# Editing a nanobody against archaeal ribonuclease P protein component 2

Our target is ribonuclease P protein component 2, from Archaea: MSIAPTLRPNKRYIAFKVNIEGPIKTQEAVKTILREATGFFGENTASRFGLWLTEFDEEKKQGILSCNRKYKGEAVAALTLIGSVGGSDASFQVLGVSGTIKALKRKFLKDGSNMSAL

Our starting nanobody, numbered sequentially along the chain: QVQLQESGGGLVQAGGSLRLSCATSTHLFSIGAVAWFRQAPGKEREFVAVLNSRIDFIDYANSVKNRFTISRDNAKNTVYLQMNSLKPEDTAVYYCAAGSGLGYSAEAEDYANWGQGTQVTVSS

Every structure and binding change here comes from computer prediction, not measurement.

## D59->F

We begin with D59->F in the binder's CDR2, where the aspartate sits near the target's like-charged E43. I'd call this edit a predicted winner, and the mutant becomes our template, the best design so far. F59 packs against target E43 and S47, although binder N62 loses target N44. Replacing repulsion with packing probably explains the gain.

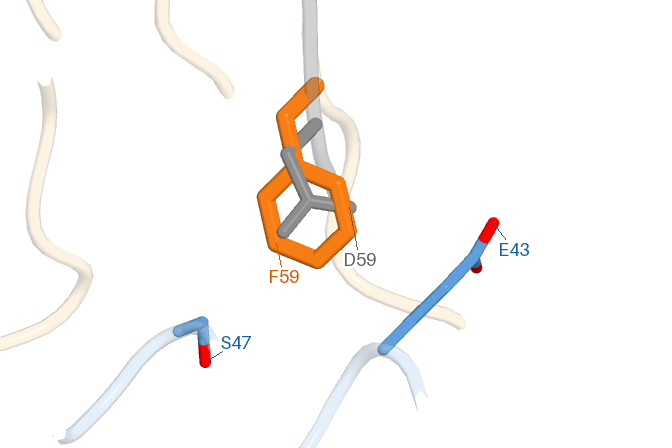
D59->F beside target E43 and S47, with the old side chain gray, the new one orange and target residues blue. In every panel, a dashed line is a polar contact in that particular model; the text follows the consensus of the predictions, so the two can differ.

## S100->G and L102->I

In CDR3, S100->G changes a residue that grazes target W52, and L102->I changes one whose backbone hydrogen-bonds with target L53. With both introduced, predicted affinity falls sharply. I102 keeps that bond and packs on target V30 and L118, while G100 still grazes W52. The contacts don't explain the loss.

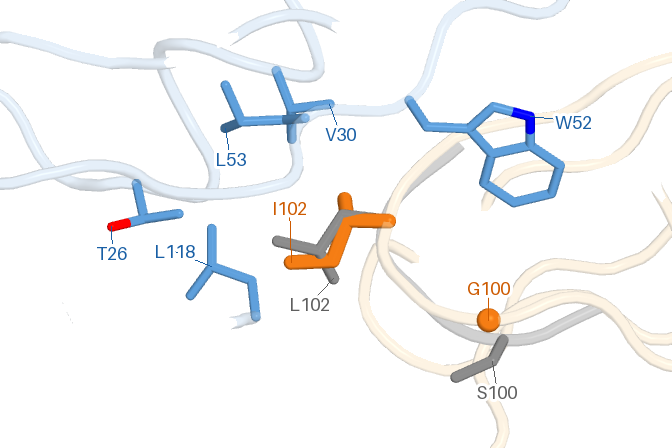
S100->G and L102->I with target V30, W52, L53 and L118.

## F59->D and L102->F

F59->D swaps the ring lying on target E43 and S47 back to aspartate, while L102->F enlarges the backbone partner of target L53. The short version: likely much worse binding. F102 touches target T26, Q27, V30 and L118, but D59 faces E43 again. That repulsion may outweigh the added packing, or the new ring may itself fit poorly.

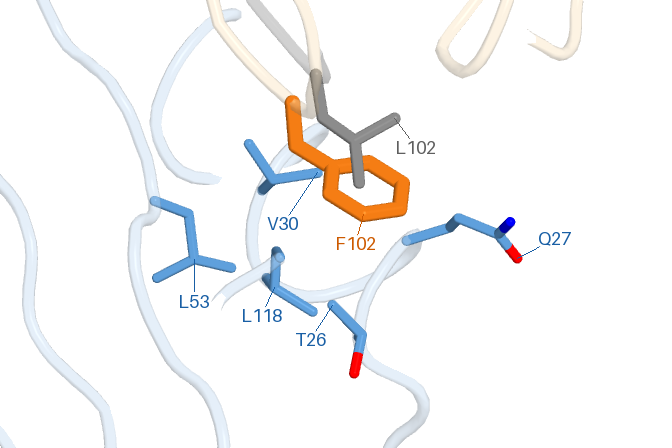
L102->F among target T26, Q27, V30, L53 and L118.

## V34->I and A106->S

V34->I alters a CDR1 residue with no lasting target contact. A106->S alters a CDR3 residue that rests on target S47 and bonds with it backbone to backbone. I'd call the pair a predicted winner, and both edits enter the template. S106 adds hydrogen bonds to the backbone and side chain of S47. Its hydroxyl is the plausible cause, though I34, still without steady contact, could contribute.

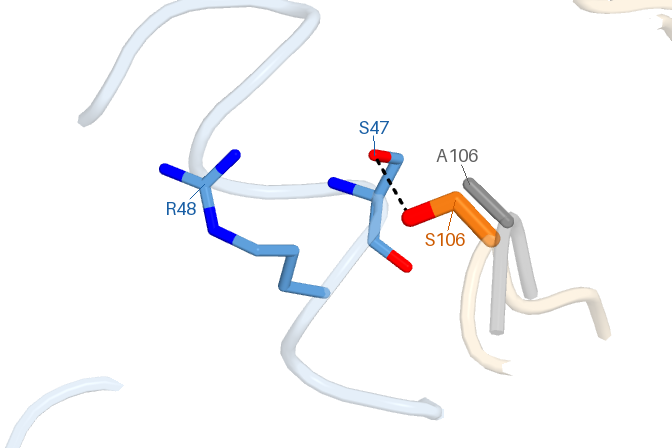
A106->S next to target S47 and R48.

## E107->N

E107->N takes the charge off a CDR3 residue packed against target R48. With this edit, modelled affinity drops. N107 hydrogen-bonds to the backbone of R48 but gives up the packing. A longer, negative side chain probably suits that arginine better.

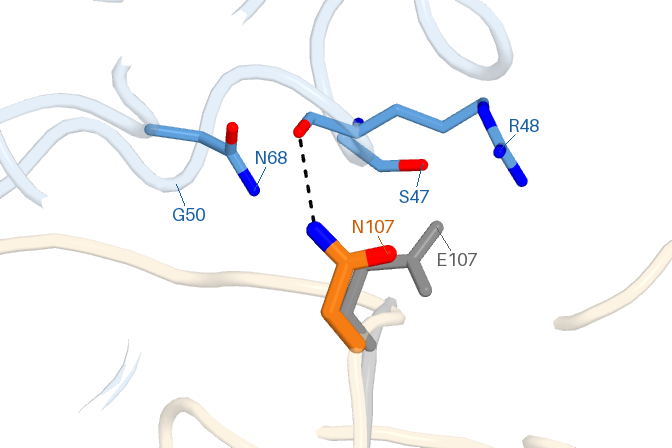
E107->N near target S47, R48, G50 and N68.

## S105->Y

S105->Y puts a ring where a CDR3 serine brushes target S47, G50, W52 and N68. In short, expect far weaker binding. The mutant has no reliable predicted placement on the target. I suspect those light contacts mark a space too narrow for tyrosine.

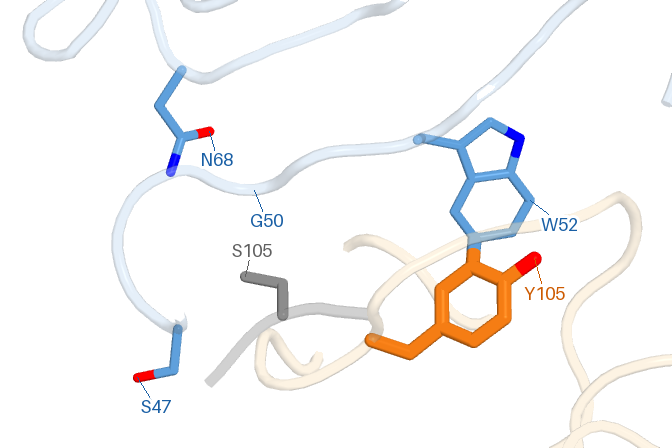
S105->Y with target S47, G50, W52 and N68.

## Y104->W

Y104->W enlarges a CDR3 aromatic that packs on target L34 and S47 and makes a backbone bond with target L51. I'd call it a heavy loser in the prediction. W104 keeps all those contacts, so they offer no explanation. Perhaps the larger ring fits only with strain.

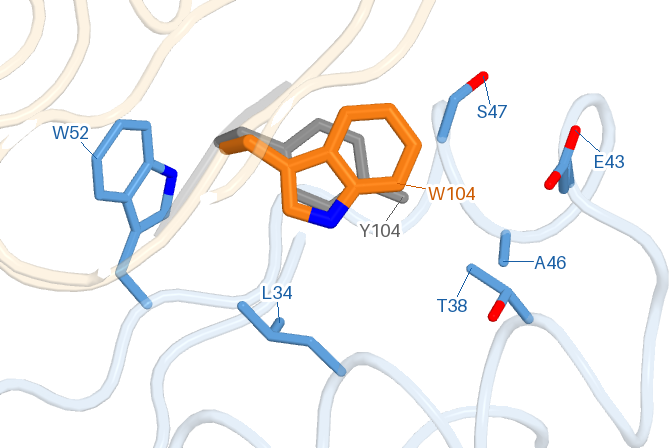
Y104->W with target L34, T38, E43, S47 and W52.

## F57->L and G99->A

F57->L trims a CDR2 residue just touching target L34, and G99->A adds a methyl in CDR3, at the edge of target W52. With these introduced, computed affinity rises, and we carry both forward. A99 now packs on W52, L57 remains marginal, and binder Y104 loses its backbone bond to target L51. The methyl may fill a small gap, but neither edit is tested alone.

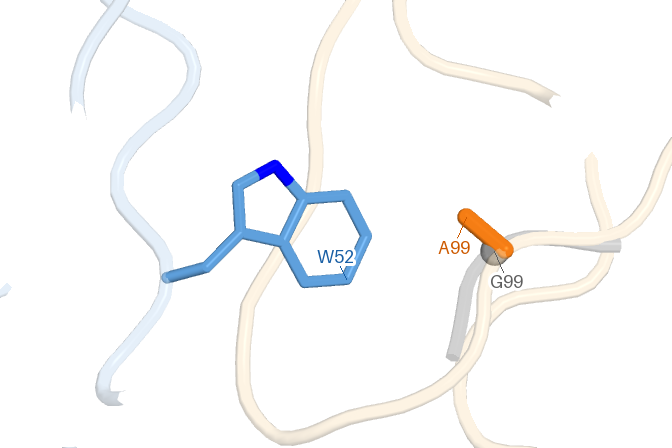
G99->A beside target W52.

## F29->S and F59->D

F29->S changes a CDR1 residue without steady target contact, and F59->D removes the ring from target E43 and S47. The short version: likely a large loss of binding. S29 makes no steady contact either, while D59 again puts its charge near E43. Repulsion fits our first mutant, though losing F29 could also unsettle the nanobody's loop.

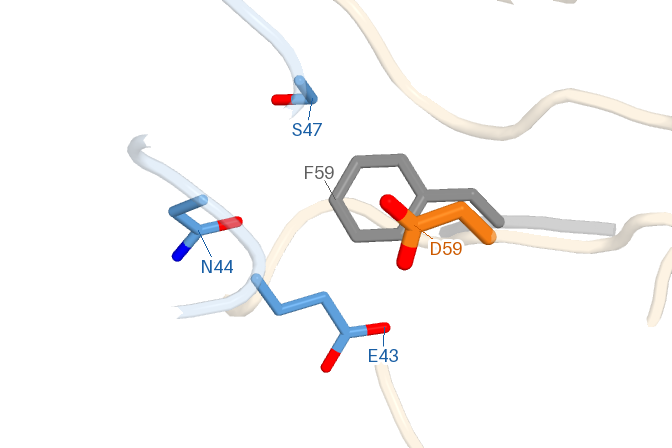
F59->D near target E43, N44 and S47.

## L102->M and Y104->K

L102->M replaces the leucine on target V30 and L118, and Y104->K replaces the tyrosine on target L34 and S47. I'd call this mutant a big predicted loser. M102 keeps its contacts and adds target T26. K104 regains the backbone bond to target L51 but loses L34. Lysine may be a poor partner for that hydrophobic patch, though methionine could share the blame.

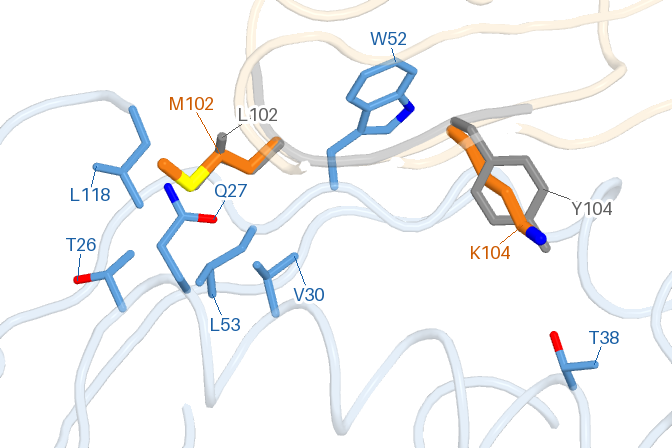
L102->M and Y104->K with target T26, V30, T38, L53 and L118.

## G103->F and S106->L

G103->F adds a side chain where CDR3 skims target L34, L51 and W52. S106->L replaces the hydroxyl bonded to target S47. With both in place, predicted affinity plunges. No dependable binding arrangement emerges, and either bulky residue might push the loop off the surface.

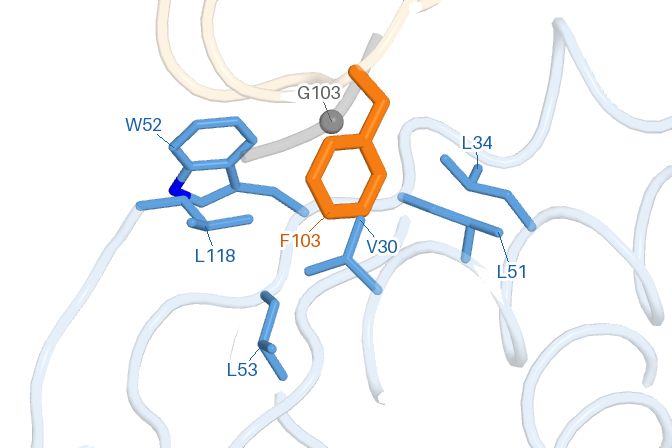
G103->F among target V30, L34, L51 and W52.

## Y104->G

Y104->G removes the side chain lying against target L34 and S47. The short version: likely worse binding. G104 bonds to target L51 through its backbone, and binder I55 and L57 gain packing on target V30, K31 and L34. Apparently that cannot replace the ring. The loss is milder than with tryptophan, so an oversized side chain may cost more than a gap.

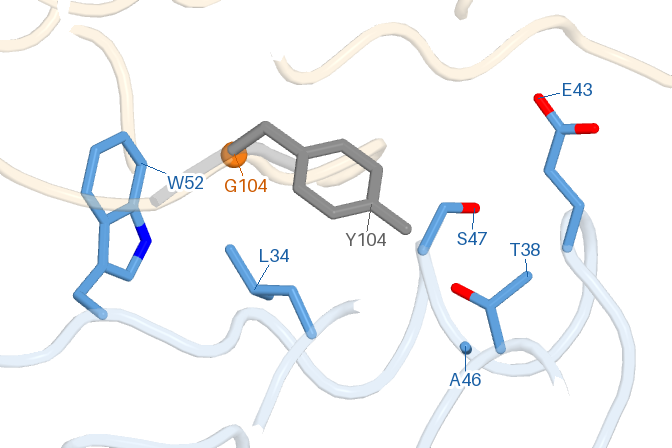
Y104->G with target L34, T38, E43 and S47.

## L57->N and Y104->N

L57->N makes a light contact with target L34 polar, and Y104->N shortens the residue covering target L34 and S47. I'd call the combination a predicted loser. N57 does pack on L34, but N104 holds only a backbone bond with target L51. As with glycine, the missing ring is my main suspect.

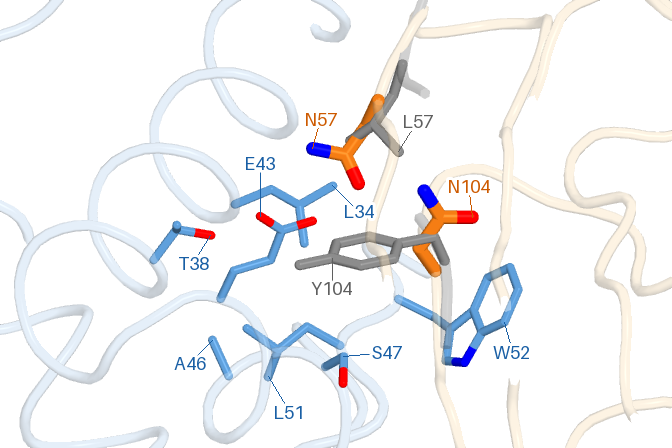
L57->N and Y104->N with target L34, S47, L51 and W52.

## S105->L and S106->M

S105->L and S106->M enlarge neighboring serines, the first skirting target S47, G50, W52 and N68, the second hydrogen-bonded to S47. With these introduced, computed affinity falls steeply. The complex cannot be modelled with confidence, which again suggests that this stretch has little room.

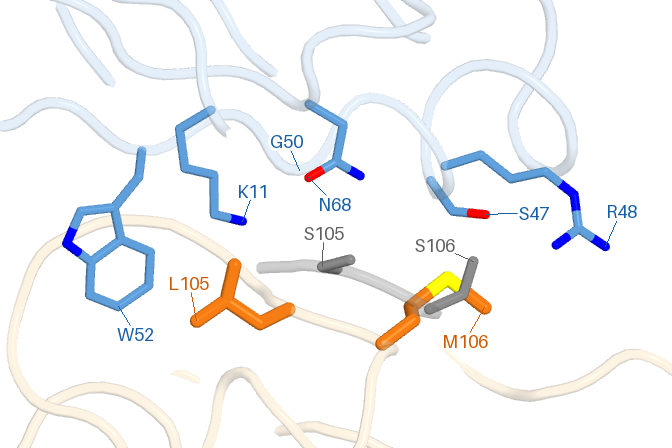
S105->L and S106->M with target S47, R48, G50, W52 and N68.

## Y104->D and S106->R

Y104->D and S106->R put charges in place of the ring on target L34 and S47 and the hydroxyl bonded to S47. The short version: likely far worse binding. There is no trustworthy structure to inspect, but aspartate would sacrifice packing, and arginine could crowd the site or repel target R48.

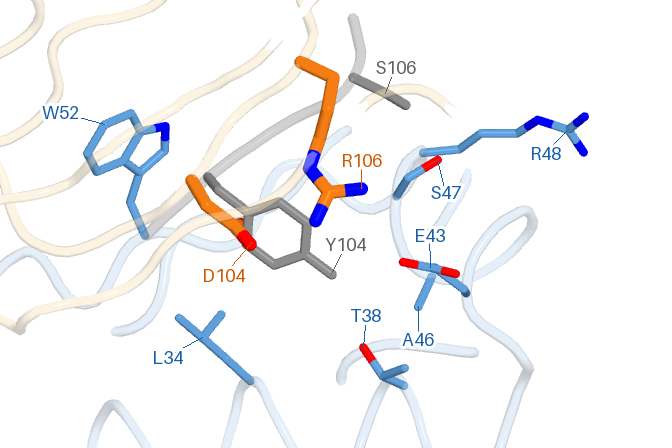
Y104->D and S106->R with target L34, E43, S47 and R48.

## D110->L

D110->L replaces a CDR3 aspartate that forms a salt bridge with target K11 and a hydrogen bond with target W52. I'd call it neutral for predicted binding, and the template keeps D110. L110 packs on target K11 and N68, while binder S100 and S105 pick up contacts with W52. These gains may offset the lost bonds.

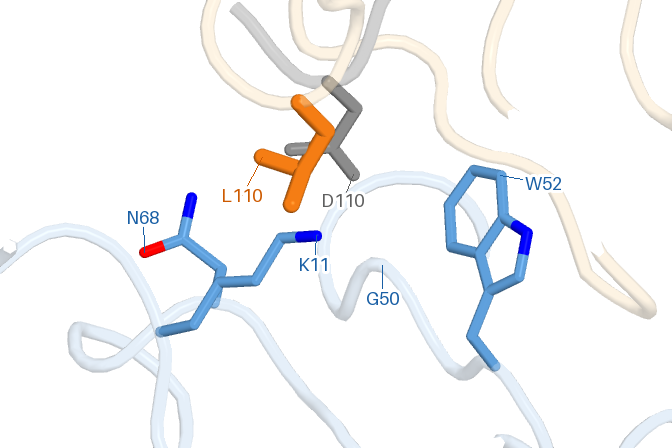
D110->L near target K11, W52 and N68.

## F59->D and S106->A

F59->D and S106->A restore starting residues, replacing the ring on target E43 and S47 and the hydroxyl bonded to S47. With both introduced, predicted affinity drops a long way. D59 again confronts E43, A106 lacks the hydroxyl's bonds, and binder E107 loses target R48. Both edits probably contribute, since both weaken contact around S47.

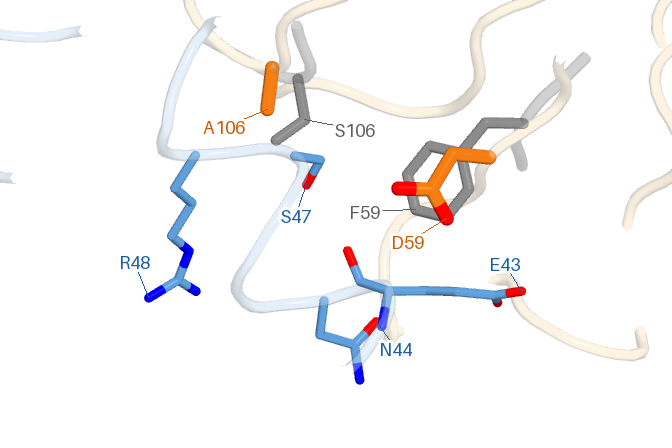
F59->D and S106->A with target E43, N44, S47 and R48.

## The best design

Our best design carries V34->I, F57->L, D59->F, G99->A and A106->S. Its interface is confidently modelled, and it is predicted to bind far better than the starting nanobody.

Here is its sequence: QVQLQESGGGLVQAGGSLRLSCATSTHLFSIGAIAWFRQAPGKEREFVAVLNSRIDLIFYANSVKNRFTISRDNAKNTVYLQMNSLKPEDTAVYYCAAASGLGYSSEAEDYANWGQGTQVTVSS

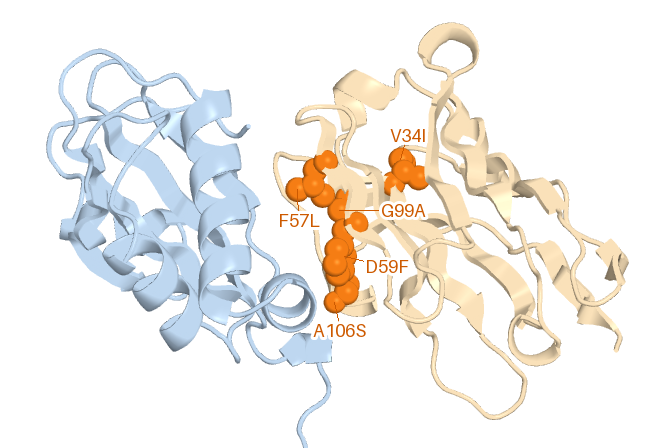
The whole final complex, with the target pale blue, the binder pale orange and side chains that differ from the start as orange spheres.

## What this target wants

The predictions favor a close fit along the target helix bearing E43, S47 and R48. On the binder, that means phenylalanine at 59 against E43 and S47, serine at 106 bonding to S47, and glutamate at 107 beside R48. Binder K65 also forms a salt bridge with E43, though no edit tests it.

On the hydrophobic side, they favor binder Y104 over target L34, with both larger and smaller replacements faring worse. Binder A33 and A99 rest on target W52, and binder L102 packs on target V30 and L118 while pairing with the L53 backbone. The evidence for 99, 102 and 106 comes only from paired edits. Position 110 accepts either aspartate or leucine beside target K11.

What the predictions disfavor is a negative charge at binder 59, bulk at 105 and probably at 103 and 106, and trading the ring at 104 for a backbone hydrogen bond.